# Side-chain changes in a nanobody modelled against isopentenyl-diphosphate delta-isomerase

A tryptophan lies among leucines and polar residues at a largely helical site on the *Rhodococcus* isopentenyl-diphosphate delta-isomerase, the target of this 119-residue nanobody. Every structure here is computed, and every binding outcome is a prediction from a modelled interface rather than a measurement.

Target sequence: MTLEPDLDIRRHVRLVDDASSDLGIVDKLHAHKDGGVRHRAFSVFMFSLDRRLLLQQRAATKYHWPLVWSNSCCGHPLSKSSVLGDAALRLQQELNVQAIDLTEAGTVEYRFDDSASDLTEWELNHVLFGTIGSTVAPNPDEVAATELVTPQQLREACAGRNVSAWFSTVLDTLLTSEVFLESKFSSEWQPTQGDRQ

Starting binder: QVQLVESGGGLVQPGGSLRLSCAASGFNLFRYYTYWVRQAPGKGPEWLSHMSYFLGEKKYTDSVKGRFTISRDNAKNTLYLQMNSLKPDDTAVYYCVAAKTPSSTPYYWGQGTQVTVSS

Structure prediction before any mutation:
Amino acid sequence: MTLEPDLDIRRHVRLVDDASSDLGIVDKLHAHKDGGVRHRAFSVFMFSLDRRLLLQQRAATKYHWPLVWSNSCCGHPLSKSSVLGDAALRLQQELNVQAIDLTEAGTVEYRFDDSASDLTEWELNHVLFGTIGSTVAPNPDEVAATELVTPQQLREACAGRNVSAWFSTVLDTLLTSEVFLESKFSSEWQPTQGDRQ
Amino acid sequence: QVQLVESGGGLVQPGGSLRLSCAASGFNLFRYYTYWVRQAPGKGPEWLSHMSYFLGEKKYTDSVKGRFTISRDNAKNTLYLQMNSLKPDDTAVYYCVAAKTPSSTPYYWGQGTQVTVSS
């Protein structure tokens, strides 16, 4: 077993994701623990019975991140004690879909700045997953398009599409979680053989 | 037993190149978030680059962007850092780091490999 520095947990996530000046970003996060713009959110990953992932494209009329592709559903919990319940409600609102065995896989904290829009996403994100339990009927005020993808199709979609800044972070949080690794979906959702870039 | 071992460091002239390797044993490195970190004398650690678990997305700090390239070989359970256009400011001990999540949980660190950029 090698070194396990306590402080590095926060610095890992922040320093690598935010580029060269990010050592100071970790310090700013610690300084903002008592306040600031940090907030709770959730990200839902819905899987079909044949283990494909449901992606959504945000509607053009959305104020934040219009037309961006992402996981099945994102939102902000209304209740501190019922993230799963709030997520189920949001799934109905955006996709008119019911979830089977909706489960919390873990949490991740991130901060993404968009200088073009002056928007910052600073979130403690609850990552959730479940099985699609009814026909998906997207609400056009929220969702421009949906797509069920295999792991290979997801890689193609992410290479060719405008994908949310948080997508890779929340996806990896899901796929490395113990509860997901024990699920029926994990065997299909493995990294491919090495990347030679 | 979980172990990370870095190699490929050494003395190189400014403008030169080195390729660092990090071999993992006892676990599948690429079920983890993987990072390169360096620590120069008298400075705190600088988190240089990471590679995402599933998509293999590569991120870099501004000081190395365009000069360093992170990559992996899942079959060899090995992470790499190709370092080009090296400068004296790149002199440091370089560490390979693996973590279960990006925001918490224990980190596993290698022993480090020294890179010295000097004429």
């Amino acid at each position: 077993m090698t070194l396990e520095p306590d402080l590095d947990i926060r610095r890992h996530v922040r320093l690598v994701d935010d580029a060269s000046s990010d050592l100071g970003i970790v310090d700013k996060l610690h300084a903002h623990k008592d306040g600031g713009v940090r907030h709770r959110a959730f990200s839902v990953f819905m899987f079909s019975l044949d283990r494909r992932l449901l992606l959504q494209q945000r509607a053009a009329t959305k104020y934040h991140w219009p037309l961006v592709w992402s996981n099945s559903c994102c939102g902000h919990p209304l209740s501190k004690s019922s993230v799963l319940g709030d997520a189920a409600l949001r799934l109905q609102q955006e996709l008119n879909v019911q979830a089977i065995d909706l489960t919390e896989a873990g949490t991740v904290e991130y901060r993404f700045d968009d200088s073009a829009s002056d928007l910052t996403e600073w979130e403690l994100n609850h990552v959730l997953f479940g099985t699609i339990g009814s026909t998906v009927a997207p609400n056009p005020d929220e969702v421009a398009a949906t797509e069920l993808v295999t792991p290979q199709q997801l890689r193609e979609a992410c290479a060719g599409r405008n994908v949310s800044a948080w997508f890779s972070t929340v996806l990896d949080t899901l796929l490395t979680s113990e509860v997901f690794l024990e699920s029926k979906f994990s065997s299909e959702w493995q990294p491919t053989q090495g990347d030679r870039q | 037993q979980v172990q990370l071992v870095e190699s490929g460091g050494g003395l190189v002239q400014p403008g030169g190149s080195l390729r660092l390797s990090c071999a993992a044993s006892g676990f599948n490195l690429f079920r983890y978030y993987t990072y390169w970190v360096r620590q120069a004398p008298g400075k705190g650690p600088e988190w240089l680059s990471h590679m995402s678990y599933f998509l293999g997305e590569k991120k870099y700090t501004d000081s190395v962007k365009g000069r360093f390239t992170i990559s992996r070989d899942n079959a060899k359970n090995t992470l790499y850092l190709q370092m080009n256009s090296l400068k004296p400011d790149d002199t440091a001990v370089y560490y390979c780091v693996a973590a279960k999540t990006p925001s918490s949980t224990p980190y596993y660190w290698g022993q480090g490999t020294q890179v010295t950029v000097s004429s």

Numbering is sequential along each chain and follows no antibody scheme. Each variant is built on, and compared with, the incumbent, the best design so far. All changes are in the binder.

## S52->P + Y53->F

S52->P + Y53->F is predicted to weaken binding greatly, and no reliable pose emerges. In the incumbent's CDR2, S52 hydrogen-bonds to target S168, while Y53 packs against target D172, L175, T176 and P191 and bonds to D172 through its backbone. Proline removes a hydroxyl and constrains the loop, which may matter more than the tyrosine's lost hydroxyl, but the changes are not separated.

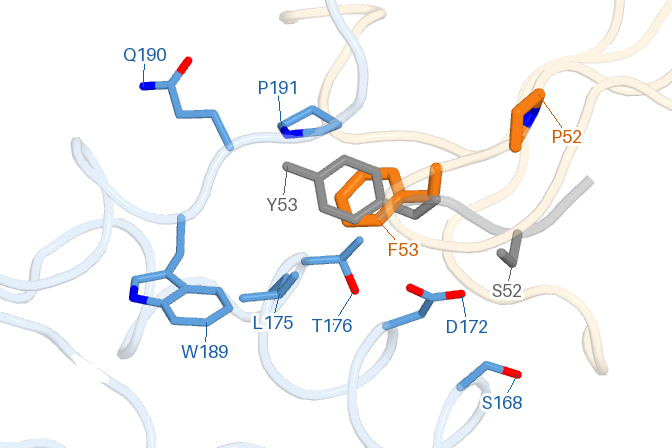
S52->P + Y53->F near target S168, D172 and L175, with old side chains gray, new ones orange and target residues blue. These views use one predicted model apiece and draw its polar contacts as dashes; the description keeps to bonds found in a majority of the models.

## L55->E + S103->F

The modelled complex with L55->E + S103->F is much less tight than the incumbent's, and its pose is uncertain. CDR2 residue L55 normally rests against target R155, C158, F167, S168 and L171, whereas S103 in CDR3 only grazes target T107 and V108. A carboxylate probably suits the leucine's largely nonpolar surroundings poorly, though the added phenylalanine may also contribute.

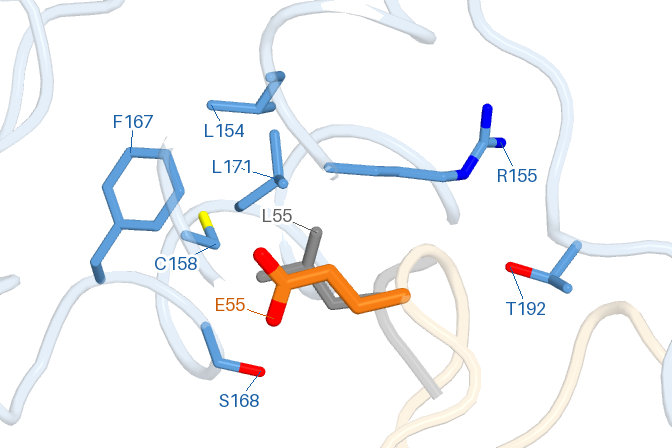
L55->E beside target R155, C158, F167 and L171.

## S103->D

Under S103->D, predicted affinity falls. The serine's faint contact with target T107 and V108 gives way to a complex that cannot be placed with confidence. So small a contact explains little, although repulsion from nearby target E109 is conceivable.

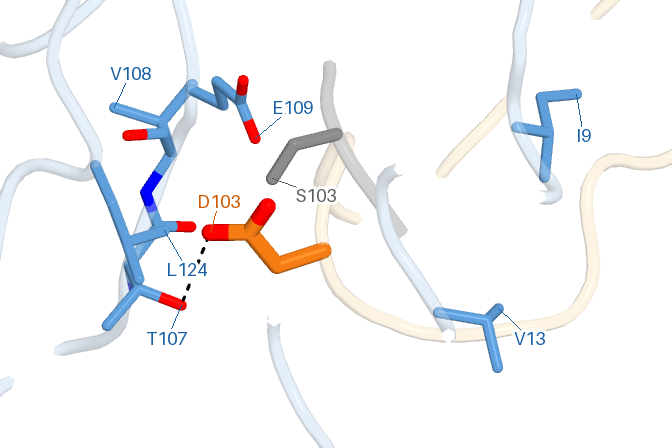
S103->D near target T107, V108 and E109.

## Y107->D

Y107->D does essentially nothing to predicted binding. The CDR3 tyrosine packs on target I9, and the aspartate finds no stable partner. The pose shifts, and binder Y33 loses its hydrogen bond to the backbone of target T169. Both contacts appear dispensable, and the starting design remains the incumbent.

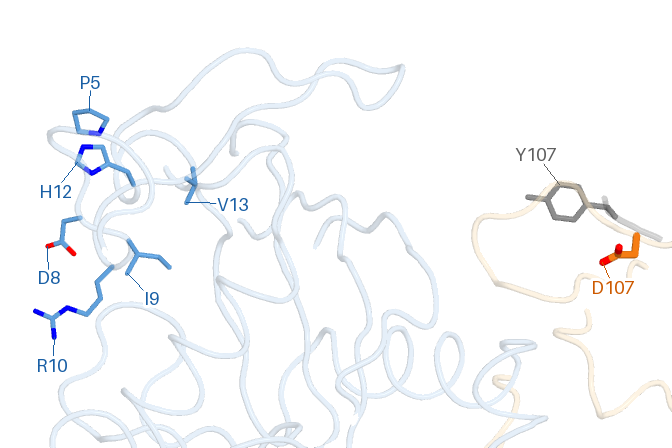
Y107->D near target D8, I9 and R10.

## Y33->Q + G56->A

Y33->Q + G56->A strengthens predicted binding and becomes the incumbent. In CDR1, Y33 packs on target D172 and hydrogen-bonds to T173 and the T169 backbone. Q33 keeps the packing and bonds to D172 instead, an amide being a natural donor to a carboxylate. In CDR2, G56 barely reaches target D195, whereas A56 packs on Q197.

As the pose adjusts, binder F30 gains packing on target Q193, and framework R72 gains hydrogen bonds to target Q197, including one between backbones. Neither change can be credited alone.

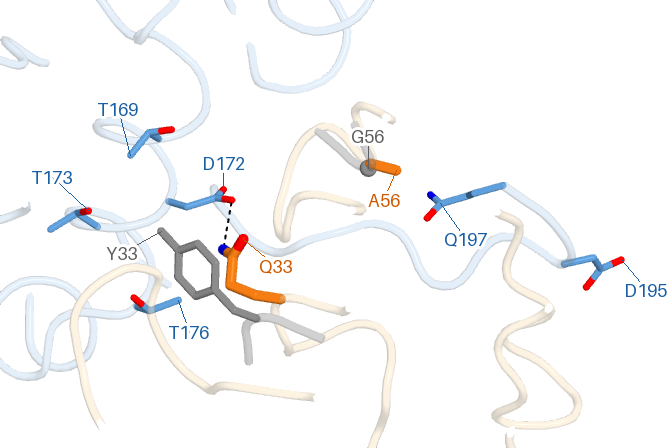
Y33->Q + G56->A with target T169, D172, D195 and Q197.

## F30->E

The F30->E variant is expected to bind less tightly than the incumbent. The CDR1 ring lies against target P191 and Q193, while glutamate makes no lasting contact. The shifted pose also breaks the contacts of binder A56 and R72 with target Q197, suggesting that the ring helps steady this edge of the interface.

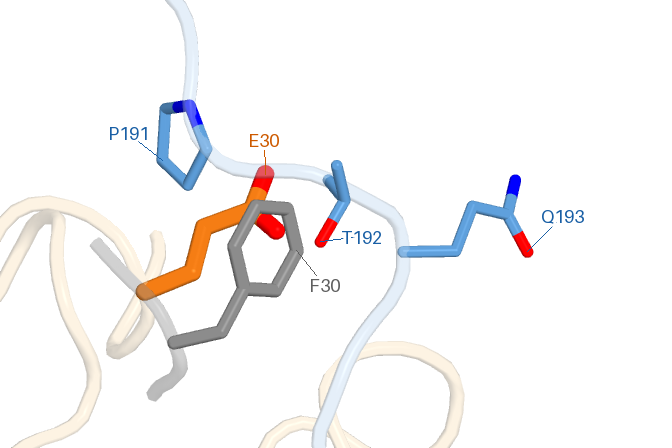
F30->E beside target P191, T192 and Q193.

## L55->Q + P106->D

With L55->Q + P106->D, computed affinity drops sharply and no dependable pose remains. P106 in CDR3 has no steady target contact to lose, while L55 packs among target C158, F167 and L171. Even a neutral polar group may be unwelcome there, although an effect of replacing the proline cannot be excluded.

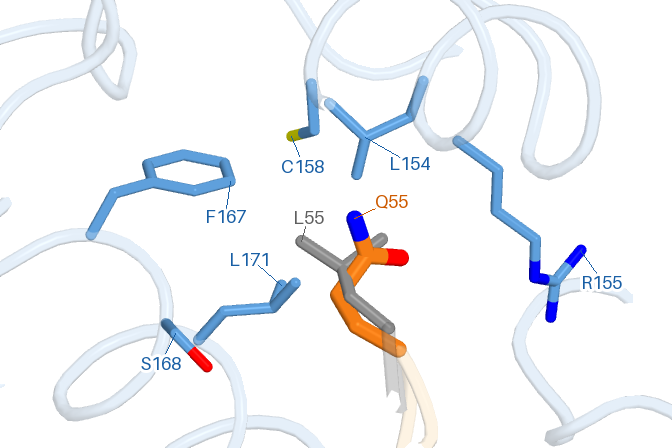
L55->Q beside target C158, F167 and L171.

## L55->G

L55->G greatly reduces predicted binding, again without a trustworthy pose. This change isolates the leucine, removing the side chain that meets target R155, C158, F167, S168 and L171. Together with the glutamate and glutamine variants, it suggests a need for nonpolar bulk here, though glycine may also loosen the loop.

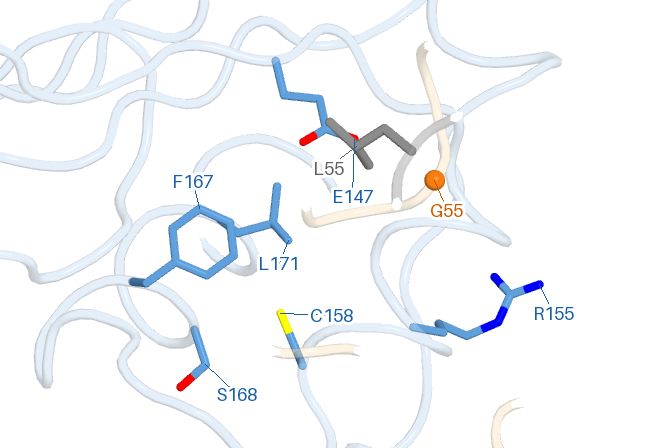
L55->G near target R155, C158, F167 and L171.

## F30->Y + F54->Y

F30->Y + F54->Y leaves predicted binding about as it is and is not retained. Y30 keeps target P191 and Q193 and adds T192. In CDR2, Y54 preserves the phenylalanine's packing on target R155, L171, L175, W189, Q190 and P191 and its backbone bond to D172. It loses P151 but adds a backbone bond to R155.

In the shifted pose, binder K58 bonds to the target Q197 backbone, and binder L55 leaves target R155. Keeping both rings plausibly preserves the fit.

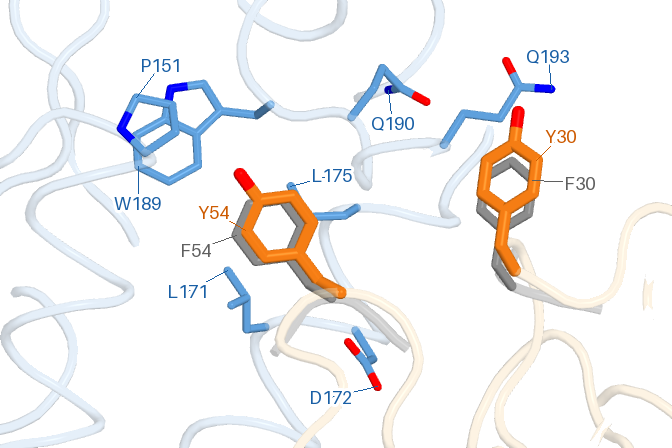
F30->Y + F54->Y with target P151, L175, W189 and Q193.

## Y53->N

The modelled Y53->N complex is less tight than the incumbent's. Asparagine retains the backbone bond and packing with target D172 but no longer reaches L175, T176 or P191. The pose moves, and binder R72 loses its bonds to target Q197. The ring's broad surface therefore seems to contribute beyond what the backbone supplies.

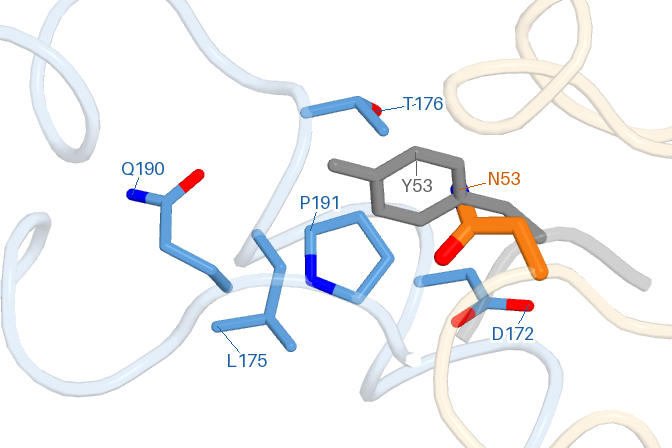
Y53->N beside target D172, L175, T176 and P191.

## M51->L

Under M51->L, predicted affinity rises, and the change is carried forward. The CDR2 methionine only brushes target Q197, and leucine has no steady contact. The pose shifts at the cost of a hydrogen bond from binder R72 to target Q197. These contacts do not explain the gain.

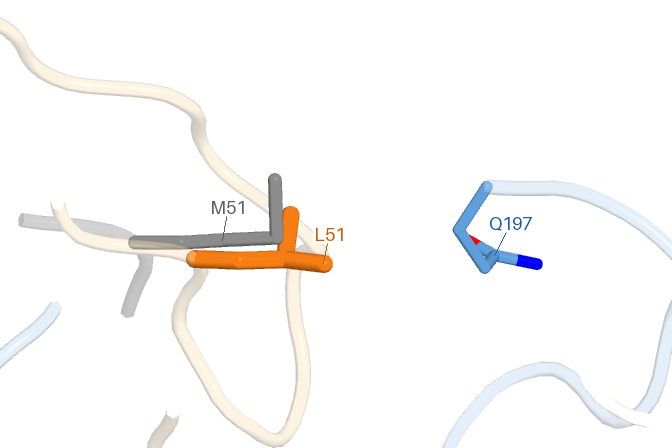
M51->L near target Q197.

## F54->I + L55->Q

F54->I + L55->Q severely reduces predicted binding and leaves the pose unresolved. It removes the ring lying against target L171, L175 and W189 together with the leucine against target C158 and F167. Much nonpolar packing is presumably lost, but every earlier variant replacing L55 also fares badly, so the isoleucine cannot be judged separately.

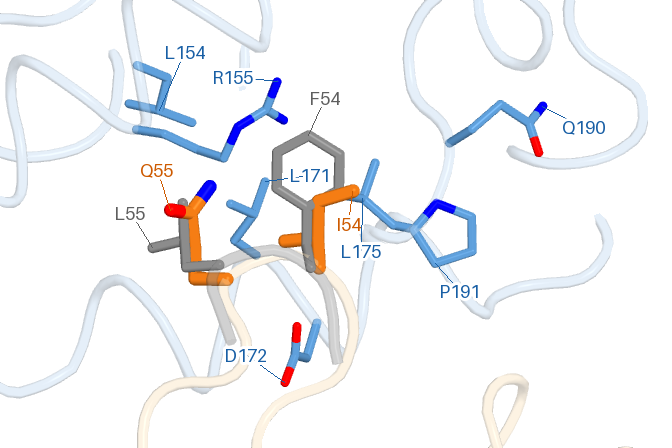
F54->I + L55->Q among target R155, L171, D172 and L175.

## K58->R

K58->R weakens binding in the model. Both CDR2 side chains are positive, and both make only glancing contact with target Q197. The pose shifts, but the contacts offer no clear cause.

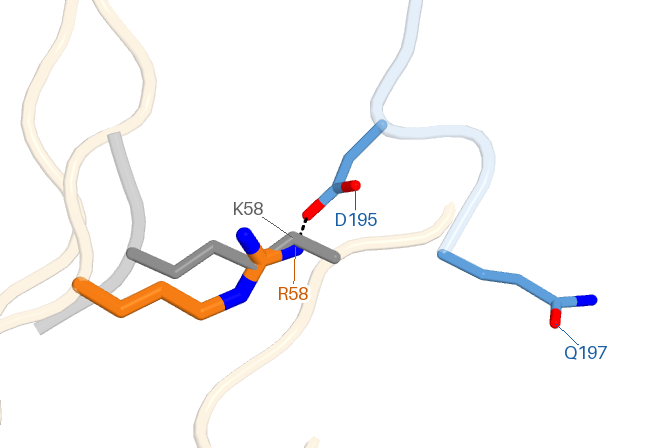
K58->R near target D195 and Q197.

## A99->Q

The A99->Q variant is predicted to bind more tightly and becomes the incumbent. Neither residue at this CDR3 position touches the target consistently. Because the pose shifts, an indirect effect on loop shape is possible, though the contacts do not establish one.

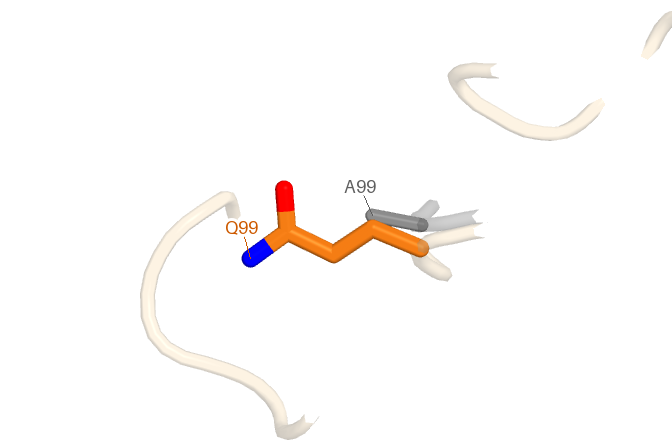
A99->Q, with the old binder laid onto the new pose and no target residue close enough to draw.

## F30->E on the A99->Q incumbent

Under F30->E, computed affinity again falls. The phenylalanine now covers target P191, T192 and Q193, and glutamate keeps only Q193. Binder F54 gains a backbone bond to target R155 in the altered pose, apparently too little to replace the ring's packing.

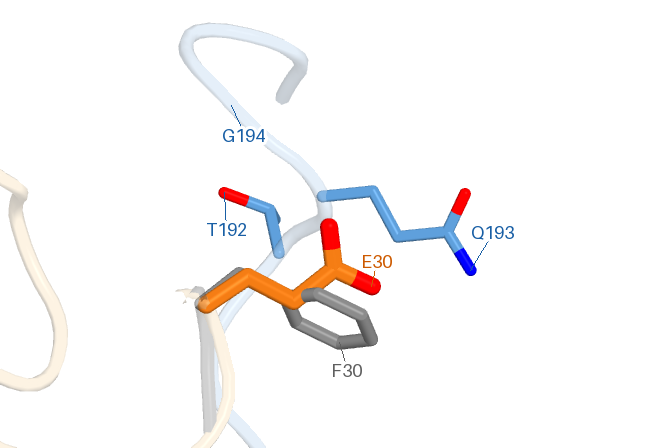
F30->E near target T192, Q193 and G194, with the old binder laid onto the new pose.

## P106->L

P106->L reduces predicted binding. Neither side chain holds a target contact, yet the pose moves: binder L55 gains target L154, binder P102 gains target T173, and binder S103 bonds to the target T107 backbone. These additions do not account for a loss, which might instead reflect a less constrained CDR3.

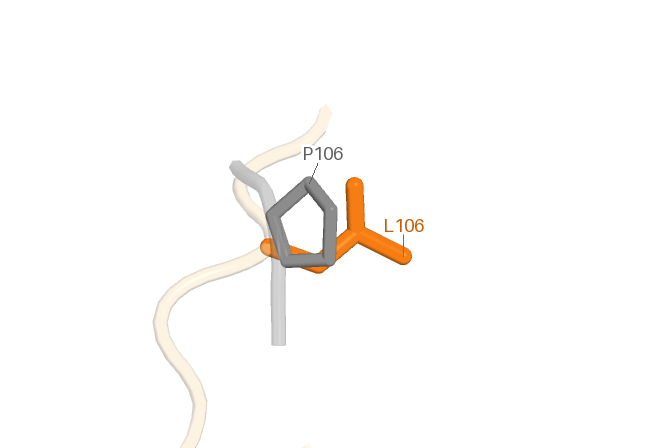
P106->L, with the old binder laid onto the new pose and no target residue within drawing range.

## F30->E + R31->Y + T101->S + P106->L

F30->E + R31->Y + T101->S + P106->L strengthens predicted binding, and all four changes are kept. E30 gives up the packing on target P191, T192 and Q193, but CDR1 position 31, without a steady partner as arginine in the incumbent, now packs as tyrosine on target P191, D195 and R196. In CDR3, S101 hydrogen-bonds to target T176, where threonine only packed, and L106 remains out of contact. With the shift in pose, binder P102 gains target T169, and binder F54 loses target Q190.

F30->E and P106->L are each unfavorable alone, so their context evidently matters. Y31 may take over the neighboring ring's role at target P191, but no variant separates it from S101.

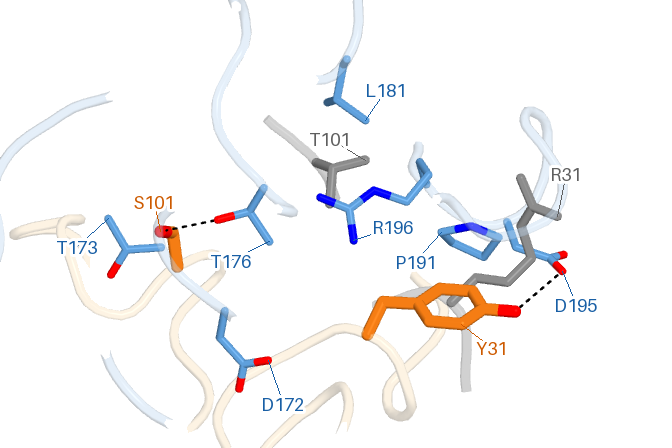
R31->Y + T101->S with target T176, P191, D195 and R196.

## Y32->N + Y53->V + F54->M + K100->R

The complex with Y32->N + Y53->V + F54->M + K100->R is predicted to be far weaker, with no credible pose. In the incumbent, binder Y32 only skims target Q197, and binder K100 skims target T176 and R196. Y53 and F54 pack broadly, between them covering target L171, D172, L175 and W189. Losing both rings is the likeliest cause, although the changes are not resolved individually.

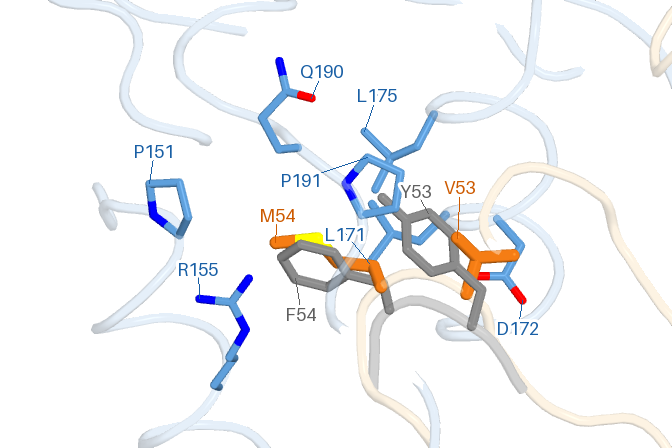
Y53->V + F54->M among target R155, L171, D172 and L175.

## The final design and the target's preferences

The best design combines F30->E + R31->Y + Y33->Q + M51->L + G56->A + A99->Q + T101->S + P106->L. It is predicted to bind far better than the start, through a confidently modelled interface.

Final binder: QVQLVESGGGLVQPGGSLRLSCAASGFNLEYYQTYWVRQAPGKGPEWLSHLSYFLAEKKYTDSVKGRFTISRDNAKNTLYLQMNSLKPDDTAVYYCVAQKSPSSTLYYWGQGTQVTVSS

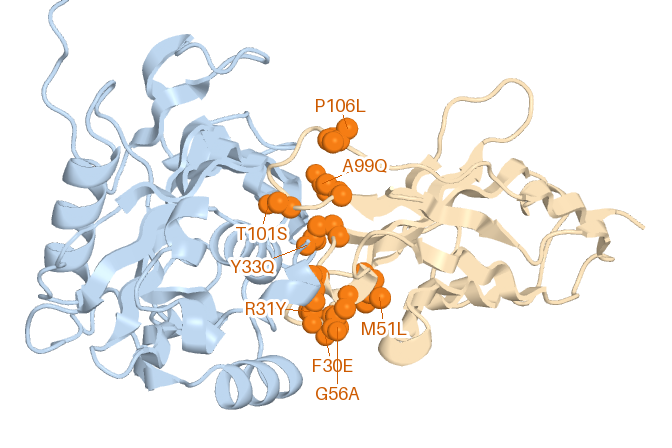
The final complex, with the target pale blue, the binder pale orange and side chains that differ from the start as orange spheres.

The predictions favor a nonpolar CDR2 core: an aromatic at binder position 53 against target L175 and T176, another at 54 against target L171, L175 and W189, and leucine at 55 against target C158, F167 and L171. Polar partners surround it, with binder Q33 and the backbone of 53 and 54 bonding to target D172, binder S52 to target S168, and binder S101 to target T176. A CDR1 ring at 30 or 31 appears useful against target P191, while L51 and Q99 are favored without steady contacts.

The predictions argue against shrinking position 55, making it polar, or removing the CDR2 rings, although several of these changes are seen only in combination. They also disfavor S103->D and K58->R, and favor F30->E and P106->L only in the company of R31->Y + T101->S.